A tyrosine juts from a helix near the N-terminus of the target, a CatB-related O-acetyltransferase from Vibrio vulnificus, among hydrophobic side chains and lysines. A 73-residue minibinder faces this patch with its first and third helices. All structures here are model-generated, and every effect on binding is predicted from them rather than measured.

Target: MKEVIKNYYIGLKYKCKVDLTARVSLNLKVGEGTVVEKQCLISNSHIGVYSYIGNESRIFGTDIGNFSSIGPRVIIGENEHLMNKITTSNYLHSEFARKEYTTTNSRRTSIGSDVWIGAGAFIKKGINIGHGSVVGAYSVVTKDVPPYAIVCGIPANIIKFRFAEHVIEKLLTINWWDKDIKLILENKAAFDEANFDNLIRLKDL

Starting binder: RSWQDKLYDFAAALYRRFRRAGKPEYRRVIALLARAMRIYRRGRAAGLAGDPRYQQRLDDAFEDYLRAYEALS

A model of the two together, with the target as the first chain:
């Protein structure tokens, strides 16, 4: 019930859709057109426009850009236990009894725009996932991912890049995901092949 | 239909629901919803829909309700 009222309010305020079963913090900032699916848990995070958060994903202390697609059952930015003390138990190190876990790593996690994170992936707290990158399903990402890289595995490694370097450089200069949303939605044909004509169209938006 | 108009309709529906339930513990949340509804009506009458200060006052008022409702359990 409490989540239903809050999620409806957030949807109205930001022109987004937050499933009534999702658990989100009141300070969630979310952009127009973004969809948060069923049974997600999201705290201390910001999400851009026209992004998608798949069912049962858990996202903590993370900034997500525009037009990014997070698959179902993805975990991003989960707090870690100390490994360099006698015990890993938070019970003996932290104010566990207050029902709040403070992280030993307060660094935020960053997910760019036009990112696709496959189902079941794990993104370590504090890393940066560059614009246009792809994370394969069930990957464990422990290092920063450069823009337009495709990574997968446990631990994840780069298997290739989506485009030749000069195309990537142009796309990163254009930053089409920051352009006027009305123009983006009216010009879907420009988002097909990454050829010269389409790069010109994207630049001119 | 602005998002403020939709929020008002939602607040009014919640207000009626809590009033019908008649539980003493709802007294504060009923009062906070009524306050948010008054802020909306005054801002609409004054033509302030686009004014950032009015928008923030309305947000704050409804968020006060949300915090009070969360505290009930």
């Amino acid at each position: 019930m409490k989540e239903v009222i809050k999620n409806y309010y957030i949807g109205l305020k930001y022109k987004c859709k937050v499933d009534l079963t999702a658990r989100v913090s009141l300070n969630l900032k979310v952009g127009e057109g973004t969809v948060v699916e069923k049974q997600c848990l999201i705290s201390n995070s910001h999400i851009g426009v026209y992004s998608y958060i798949g069912n049962e994903s858990r996202i903590f202390g993370t900034d997500i850009g525009n037009f990014s697609s997070i698959g179902p059952r993805v975990i991003i930015g989960e707090n870690e236990h100390l490994m360099n003390k006698i015990t890993t138990s938070n019970y003996l190190h932290s104010e566990f009894a207050r029902k709040e876990y403070t992280t030993t790593n307060s660094r935020r996690t960053s997910i760019g725009s036009d990112v696709w994170i496959g189902a079941g992936a794990f993104i370590k707290k504090g890393i940066n996932i560059g614009h246009g990158s792809v994370v394969g399903a069930y990957s464990v990402v422990t290092k920063d991912v450069p823009p337009y890289a495709i990574v997968c595995g446990i631990p994840a490694n780069i298997i290739k890049f989506r485009f030749a370097e000069h195309v990537i450089e142009k796309l990163l200069t254009i930053n089409w995901w920051d352009k006027d949303i009305k123009l983006i939605l009216e010009n879907k044909a420009a988002f097909d092949e990454a050829n010269f004509d389409n790069l010109i169209r994207l630049k001119d938006l | 239909r602005s998002w403020q108009d939709k929020l008002y309709d939602f607040a009014a529906a919640l207000y009626r629901r809590f009033r019908r339930a008649g539980k003493p513990e709802y007294r504060r949340v009923i009062a906070l919803l009524a306050r948010a509804m008054r802020i909306y009506r005054r801002g609409r009458a004054a033509g302030l829909a686009g004014d950032p200060r009015y928008q923030q006052r309305l947000d704050d008022a409804f968020e006060d309700y949300l915090r009070a409702y969360e505290a009930l359990s």

Substitutions are always in the binder, and each mutant is compared with the parent sequence, the best design so far.

## Mutant 1: F10S

Phe10, on binder helix 1, lies against the target's Ile5 and Tyr8. With serine there, the design is less likely to bind, by the model. No reliable pose emerges, perhaps because a small polar side chain leaves this hydrophobic surface uncovered.

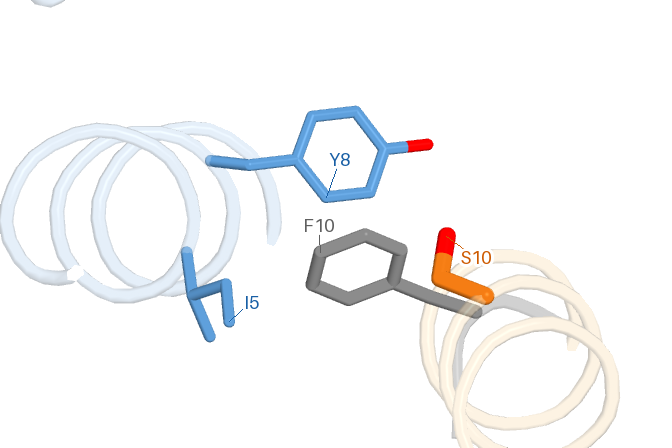
F10S beside target Ile5 and Tyr8, overlaid on the parent's pose, with the old side chain gray, the new one orange and target residues blue. In every panel, a dashed line is a polar contact in that particular model; the text counts only contacts that most of the models share.

## Mutant 2: Y65E + Y69Q

On helix 3, Tyr65 touches target Ile5, and Tyr69 covers target Met1, Lys2 and Ile5. The mutant scores below the parent sequence and cannot be placed with confidence. Two polar replacements probably make poor partners for Ile5.

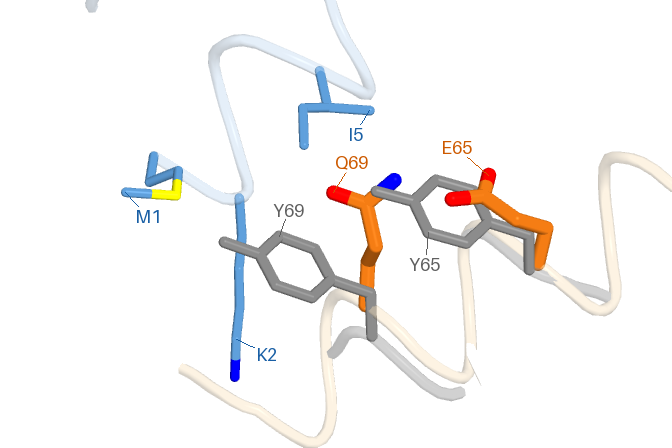
Y65E + Y69Q overlaid on the parent's pose, with target Met1, Lys2 and Ile5.

## Mutant 3: L7D + L66M

Leu7 on helix 1 contacts target Tyr9 and Leu12, while Leu66 on helix 3 nestles among target Ile5, Lys6, Tyr9 and Leu26. The pair is predicted to be damaging, and the pose is uncertain. Burying aspartate's charge is a plausible cost, though methionine may contribute.

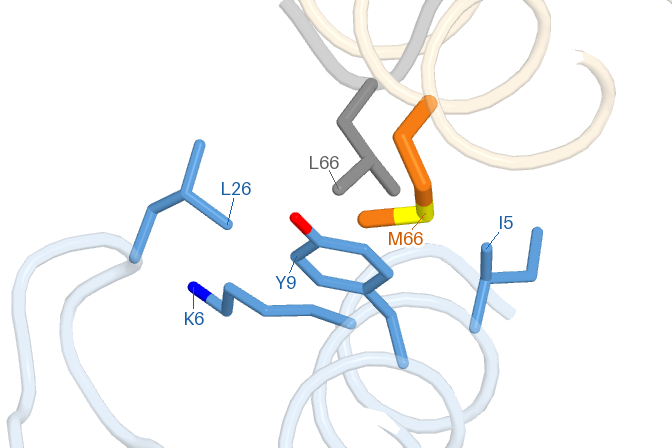
L66M with target Ile5, Lys6, Tyr9 and Leu26.

## Mutant 4: Y69Q + E70Q

Tyr69 covers the target's N-terminal end. Glu70 meets target Lys2, including through a backbone hydrogen bond, and forms a salt bridge with target Lys6. A weaker binder is expected. There is no dependable pose to inspect, but the glutamines remove both an aromatic surface and a complementary charge.

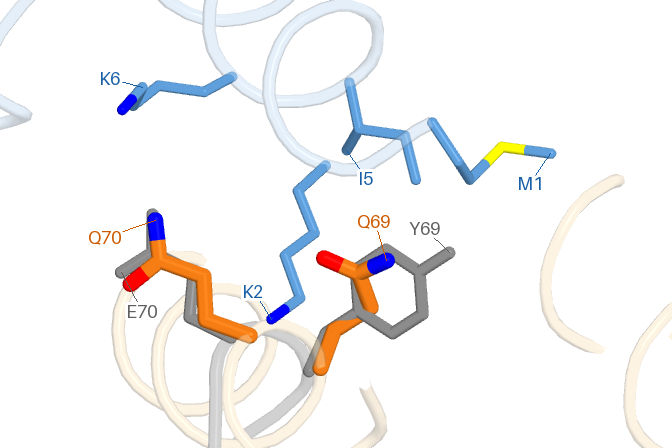
Y69Q + E70Q with target Met1, Lys2, Ile5 and Lys6.

## Mutant 5: F10L + F62R

Phe10 rests on target Ile5 and Tyr8, and Phe62, on helix 3, on target Ile5 and Tyr9. This mutant scores below its parent, without a convincing pose. Leucine remains hydrophobic, so charged arginine is the likelier culprit, though neither is tested alone.

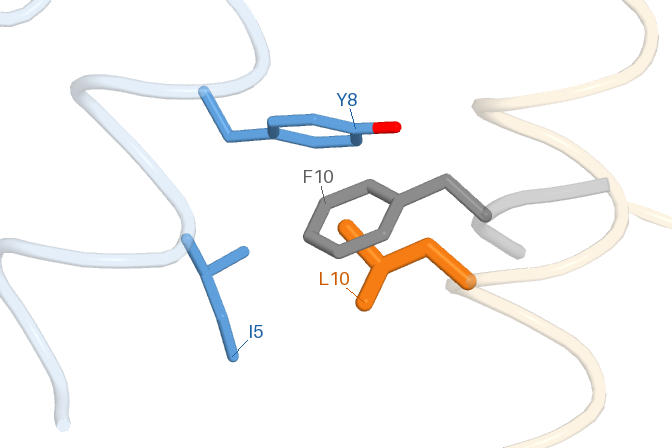
F10L with target Ile5 and Tyr8.

## Mutant 6: Y65F

Tyr65, which touches target Ile5, loses its hydroxyl. The design is more likely to bind, by the model, and becomes the parent sequence. Phe65 keeps the Ile5 contact, while binder Arg17 leaves target Met1 and binder Ser73 loses its hydrogen bond to target Lys2. The contacts do not explain the gain, although a less polar ring may suit this spot.

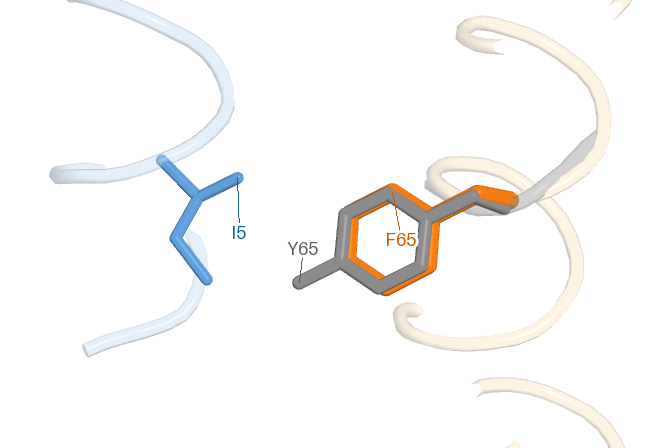
Y65F with target Ile5.

## Mutant 7: A34G + D59F

Ala34, on helix 2, has no consistent target contact, and Asp59, on helix 3, only grazes target Tyr9 and Lys13. A much stronger binder is expected, and both substitutions are carried forward. Phe59 lies against Tyr9 and Lys13 and makes a backbone hydrogen bond with Tyr9. Binder Phe62 picks up contact with target Ile5, and binder Tyr69 a backbone hydrogen bond with target Lys2. Gly34 stays off the interface, so the new ring is the probable source of the gain, though it is not isolated.

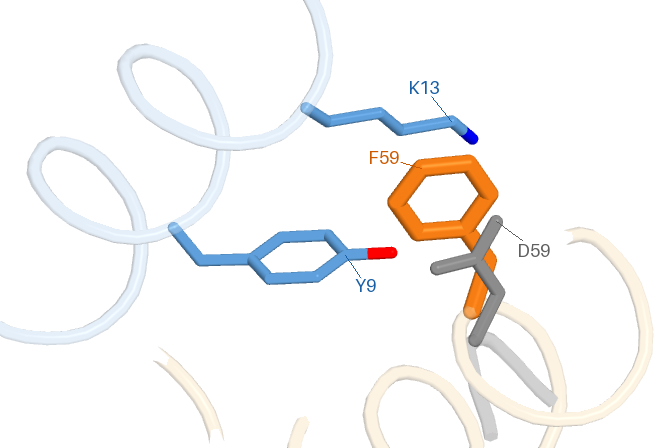
D59F with target Tyr9 and Lys13.

## Mutant 8: E63Y

Glu63, on helix 3, touches and hydrogen-bonds to target Tyr9 and forms a salt bridge with target Lys13. Tyrosine here is predicted to be damaging. It contacts target Tyr9 and Leu26, and binder Phe59 reaches target Leu12, but the extra packing apparently cannot repay the lost polar bonds.

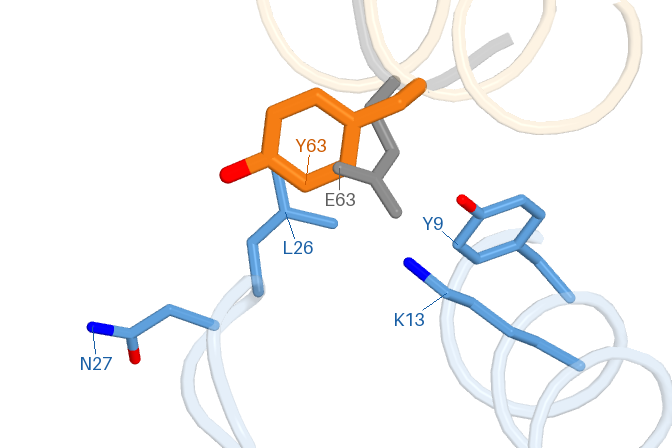
E63Y with target Tyr9, Lys13, Leu26 and Asn27.

## Mutant 9: L7M + F10I

Leu7 contacts target Tyr9 and Leu12, and Phe10 spans target Ile5 and Tyr8. The mutant scores far below the parent sequence. Met7 retains only Tyr9 and Ile10 only Tyr8, while binder Glu70 loses its backbone hydrogen bond with target Lys2. Helix 1 may fit less snugly, and β-branched isoleucine is also less favorable in a helix.

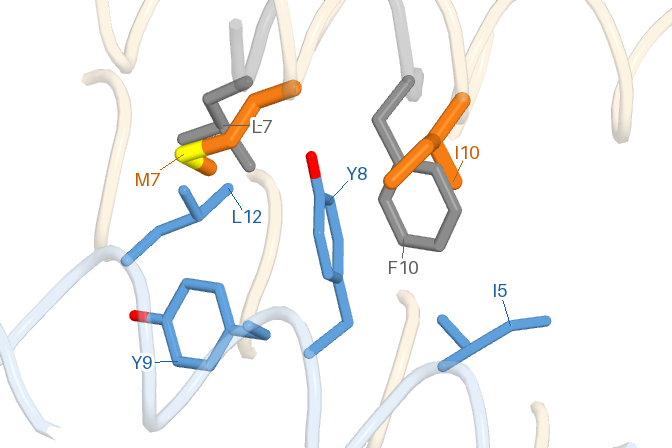
L7M + F10I with target Ile5, Tyr8, Tyr9 and Leu12.

## Mutant 10: E63F

Phenylalanine replaces Glu63, the polar partner of target Tyr9 and Lys13. By the model, binding is far less likely. Like tyrosine, the ring reaches target Tyr9 and Leu26 but makes neither the hydrogen bond nor the salt bridge. Both results suggest that the carboxylate matters.

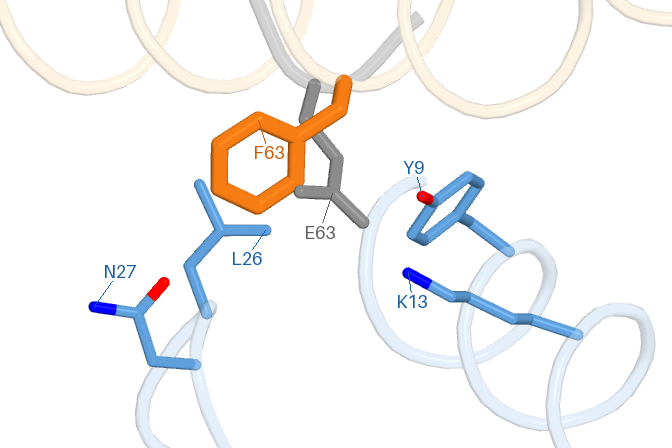
E63F with target Tyr9, Lys13, Leu26 and Asn27.

## Mutant 11: L14Y + R17E

On helix 1, Leu14 touches target Ile5 and Arg17 touches target Met1. The result is expected to be a much weaker binder. Tyr14 contacts target Met1, Lys2 and Ile5 and hydrogen-bonds to their backbone, while Glu17 finds no lasting partner. Helix 1 shifts its contacts, and target Tyr9 loses its backbone bond with binder Phe59 and its packing with Phe62. The bulkier residue may push the binder out of position.

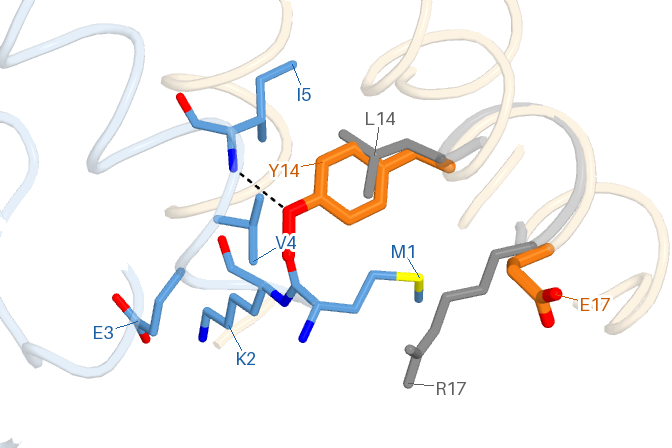
L14Y + R17E with target Met1 through Ile5, the old binder overlaid on the new pose.

## Mutant 12: F59K + F65Q

Phe59 lies against target Tyr9 and Lys13, whereas Phe65 now only brushes target Ile5. These substitutions are predicted to be severely damaging, and no trustworthy pose results. Both remove rings, and Lys59 could also be repelled by target Lys13.

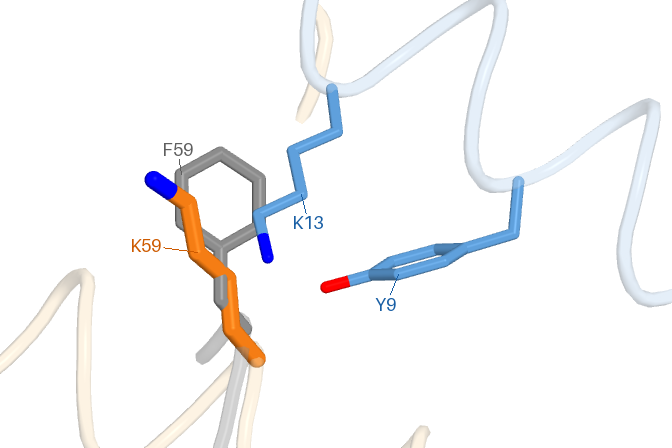
F59K with target Tyr9 and Lys13.

## Mutant 13: L7V + F62V

Leu7 and Phe62 both meet target Tyr9, and also touch target Leu12 and Ile5, respectively. The double valine mutant scores far below its parent, with its placement unresolved. Valine is hydrophobic but probably too short to preserve this packing, and it favors helices less.

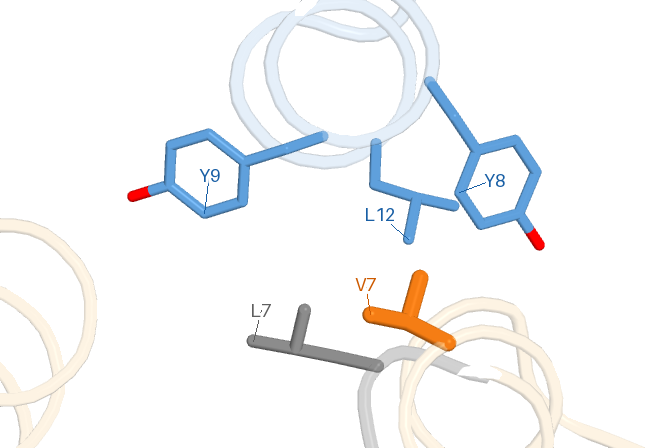
L7V overlaid on the parent's pose, with target Tyr8, Tyr9 and Leu12.

## Mutant 14: L7M + L14I

Leu7 sits against target Tyr9 and Leu12, and Leu14 against target Ile5. The model makes this mutant much less likely to bind. Met7 trades Tyr9 for target Ile5 and Tyr8, and Ile14 adds target Met1. Meanwhile, binder Phe59 loses its backbone bond with Tyr9 and Phe62 leaves Ile5. Even conservative changes on helix 1 seem able to disturb helix 3's fit.

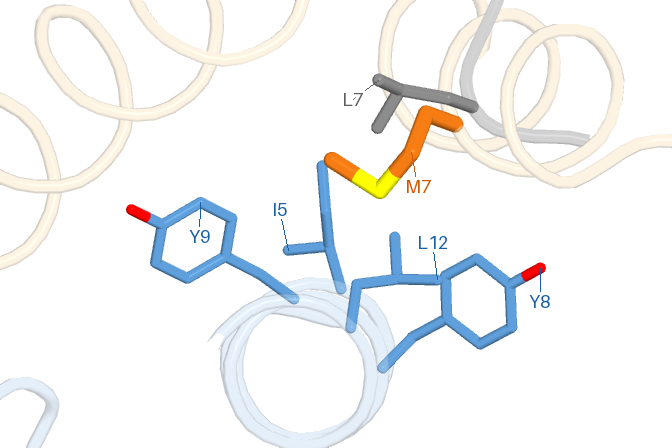
L7M with target Ile5, Tyr8, Tyr9 and Leu12, the old binder overlaid on the new pose.

## Mutant 15: F59H + E70L

Phe59 contacts target Tyr9 and Lys13, while Glu70 has its backbone bond with target Lys2 and salt bridge with target Lys6. The pair is predicted to be tolerated, scoring about level with the parent sequence, which stays. His59 hydrogen-bonds to Tyr9 and rests on Lys13. Leu70 keeps the backbone bond and lies against Lys2. These interactions may offset the loss of the salt bridge, the Phe62 contact with target Ile5 and the Tyr69 bond with Lys2.

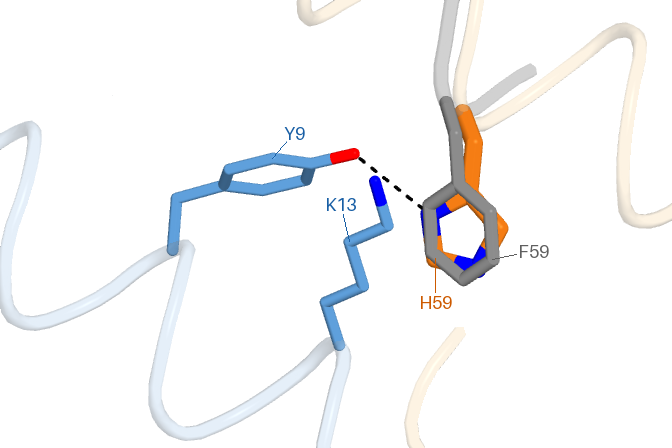
F59H with target Tyr9 and Lys13.

## Mutant 16: F10L + L72M

Phe10 covers target Ile5 and Tyr8, and Leu72, on helix 3, makes a backbone hydrogen bond with target Lys2. The combination is predicted to be advantageous and is kept. Leu10 touches only Tyr8, Met72 scarcely reaches Lys2, and binder Glu70 approaches the like-charged target Glu3, so the contacts leave the gain unexplained. Leucine's acceptability here does point further toward Arg62 as the problem in mutant 5.

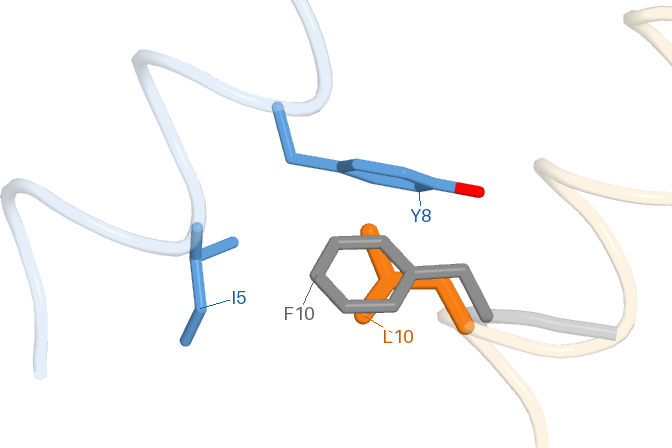
F10L with target Ile5 and Tyr8.

## What the target wants

The best design is mutant 16, carrying F10L + A34G + D59F + Y65F + L72M. It has a confidently modelled interface and is expected to be a much stronger binder than the start.

Final binder: RSWQDKLYDLAAALYRRFRRAGKPEYRRVIALLGRAMRIYRRGRAAGLAGDPRYQQRLFDAFEDFLRAYEAMS

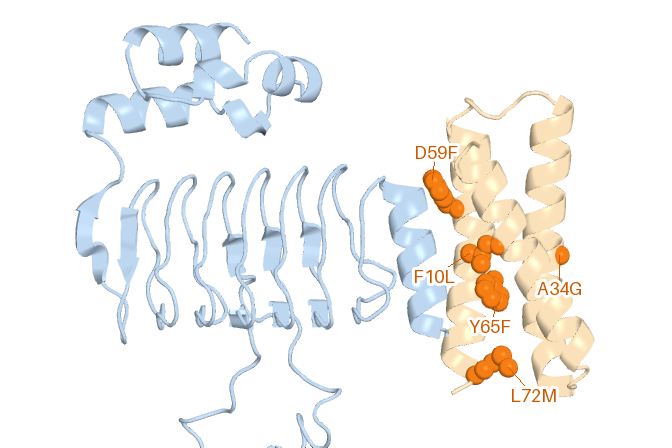
The final complex, with the target pale blue, the binder pale orange and side chains that differ from the start as orange spheres.

The predictions favor surrounding target Tyr9 with binder Leu7, Phe62, Leu66 and a ring at 59, either phenylalanine or, alongside Leu70, histidine. They favor glutamate at 63, bonding to target Tyr9 and Lys13. Around target Ile5 and Tyr8, they favor leucine or phenylalanine at binder position 10, leucine at 14, phenylalanine at 65 and tyrosine at 69. Glu70 pairs with target Lys6 but appears replaceable.

The predictions argue against aromatics at 63, serine at 10, and charged or shortened side chains in the hydrophobic center. They also disfavor reshaping positions 7 and 14, although that evidence, like much of the rest, comes from paired substitutions.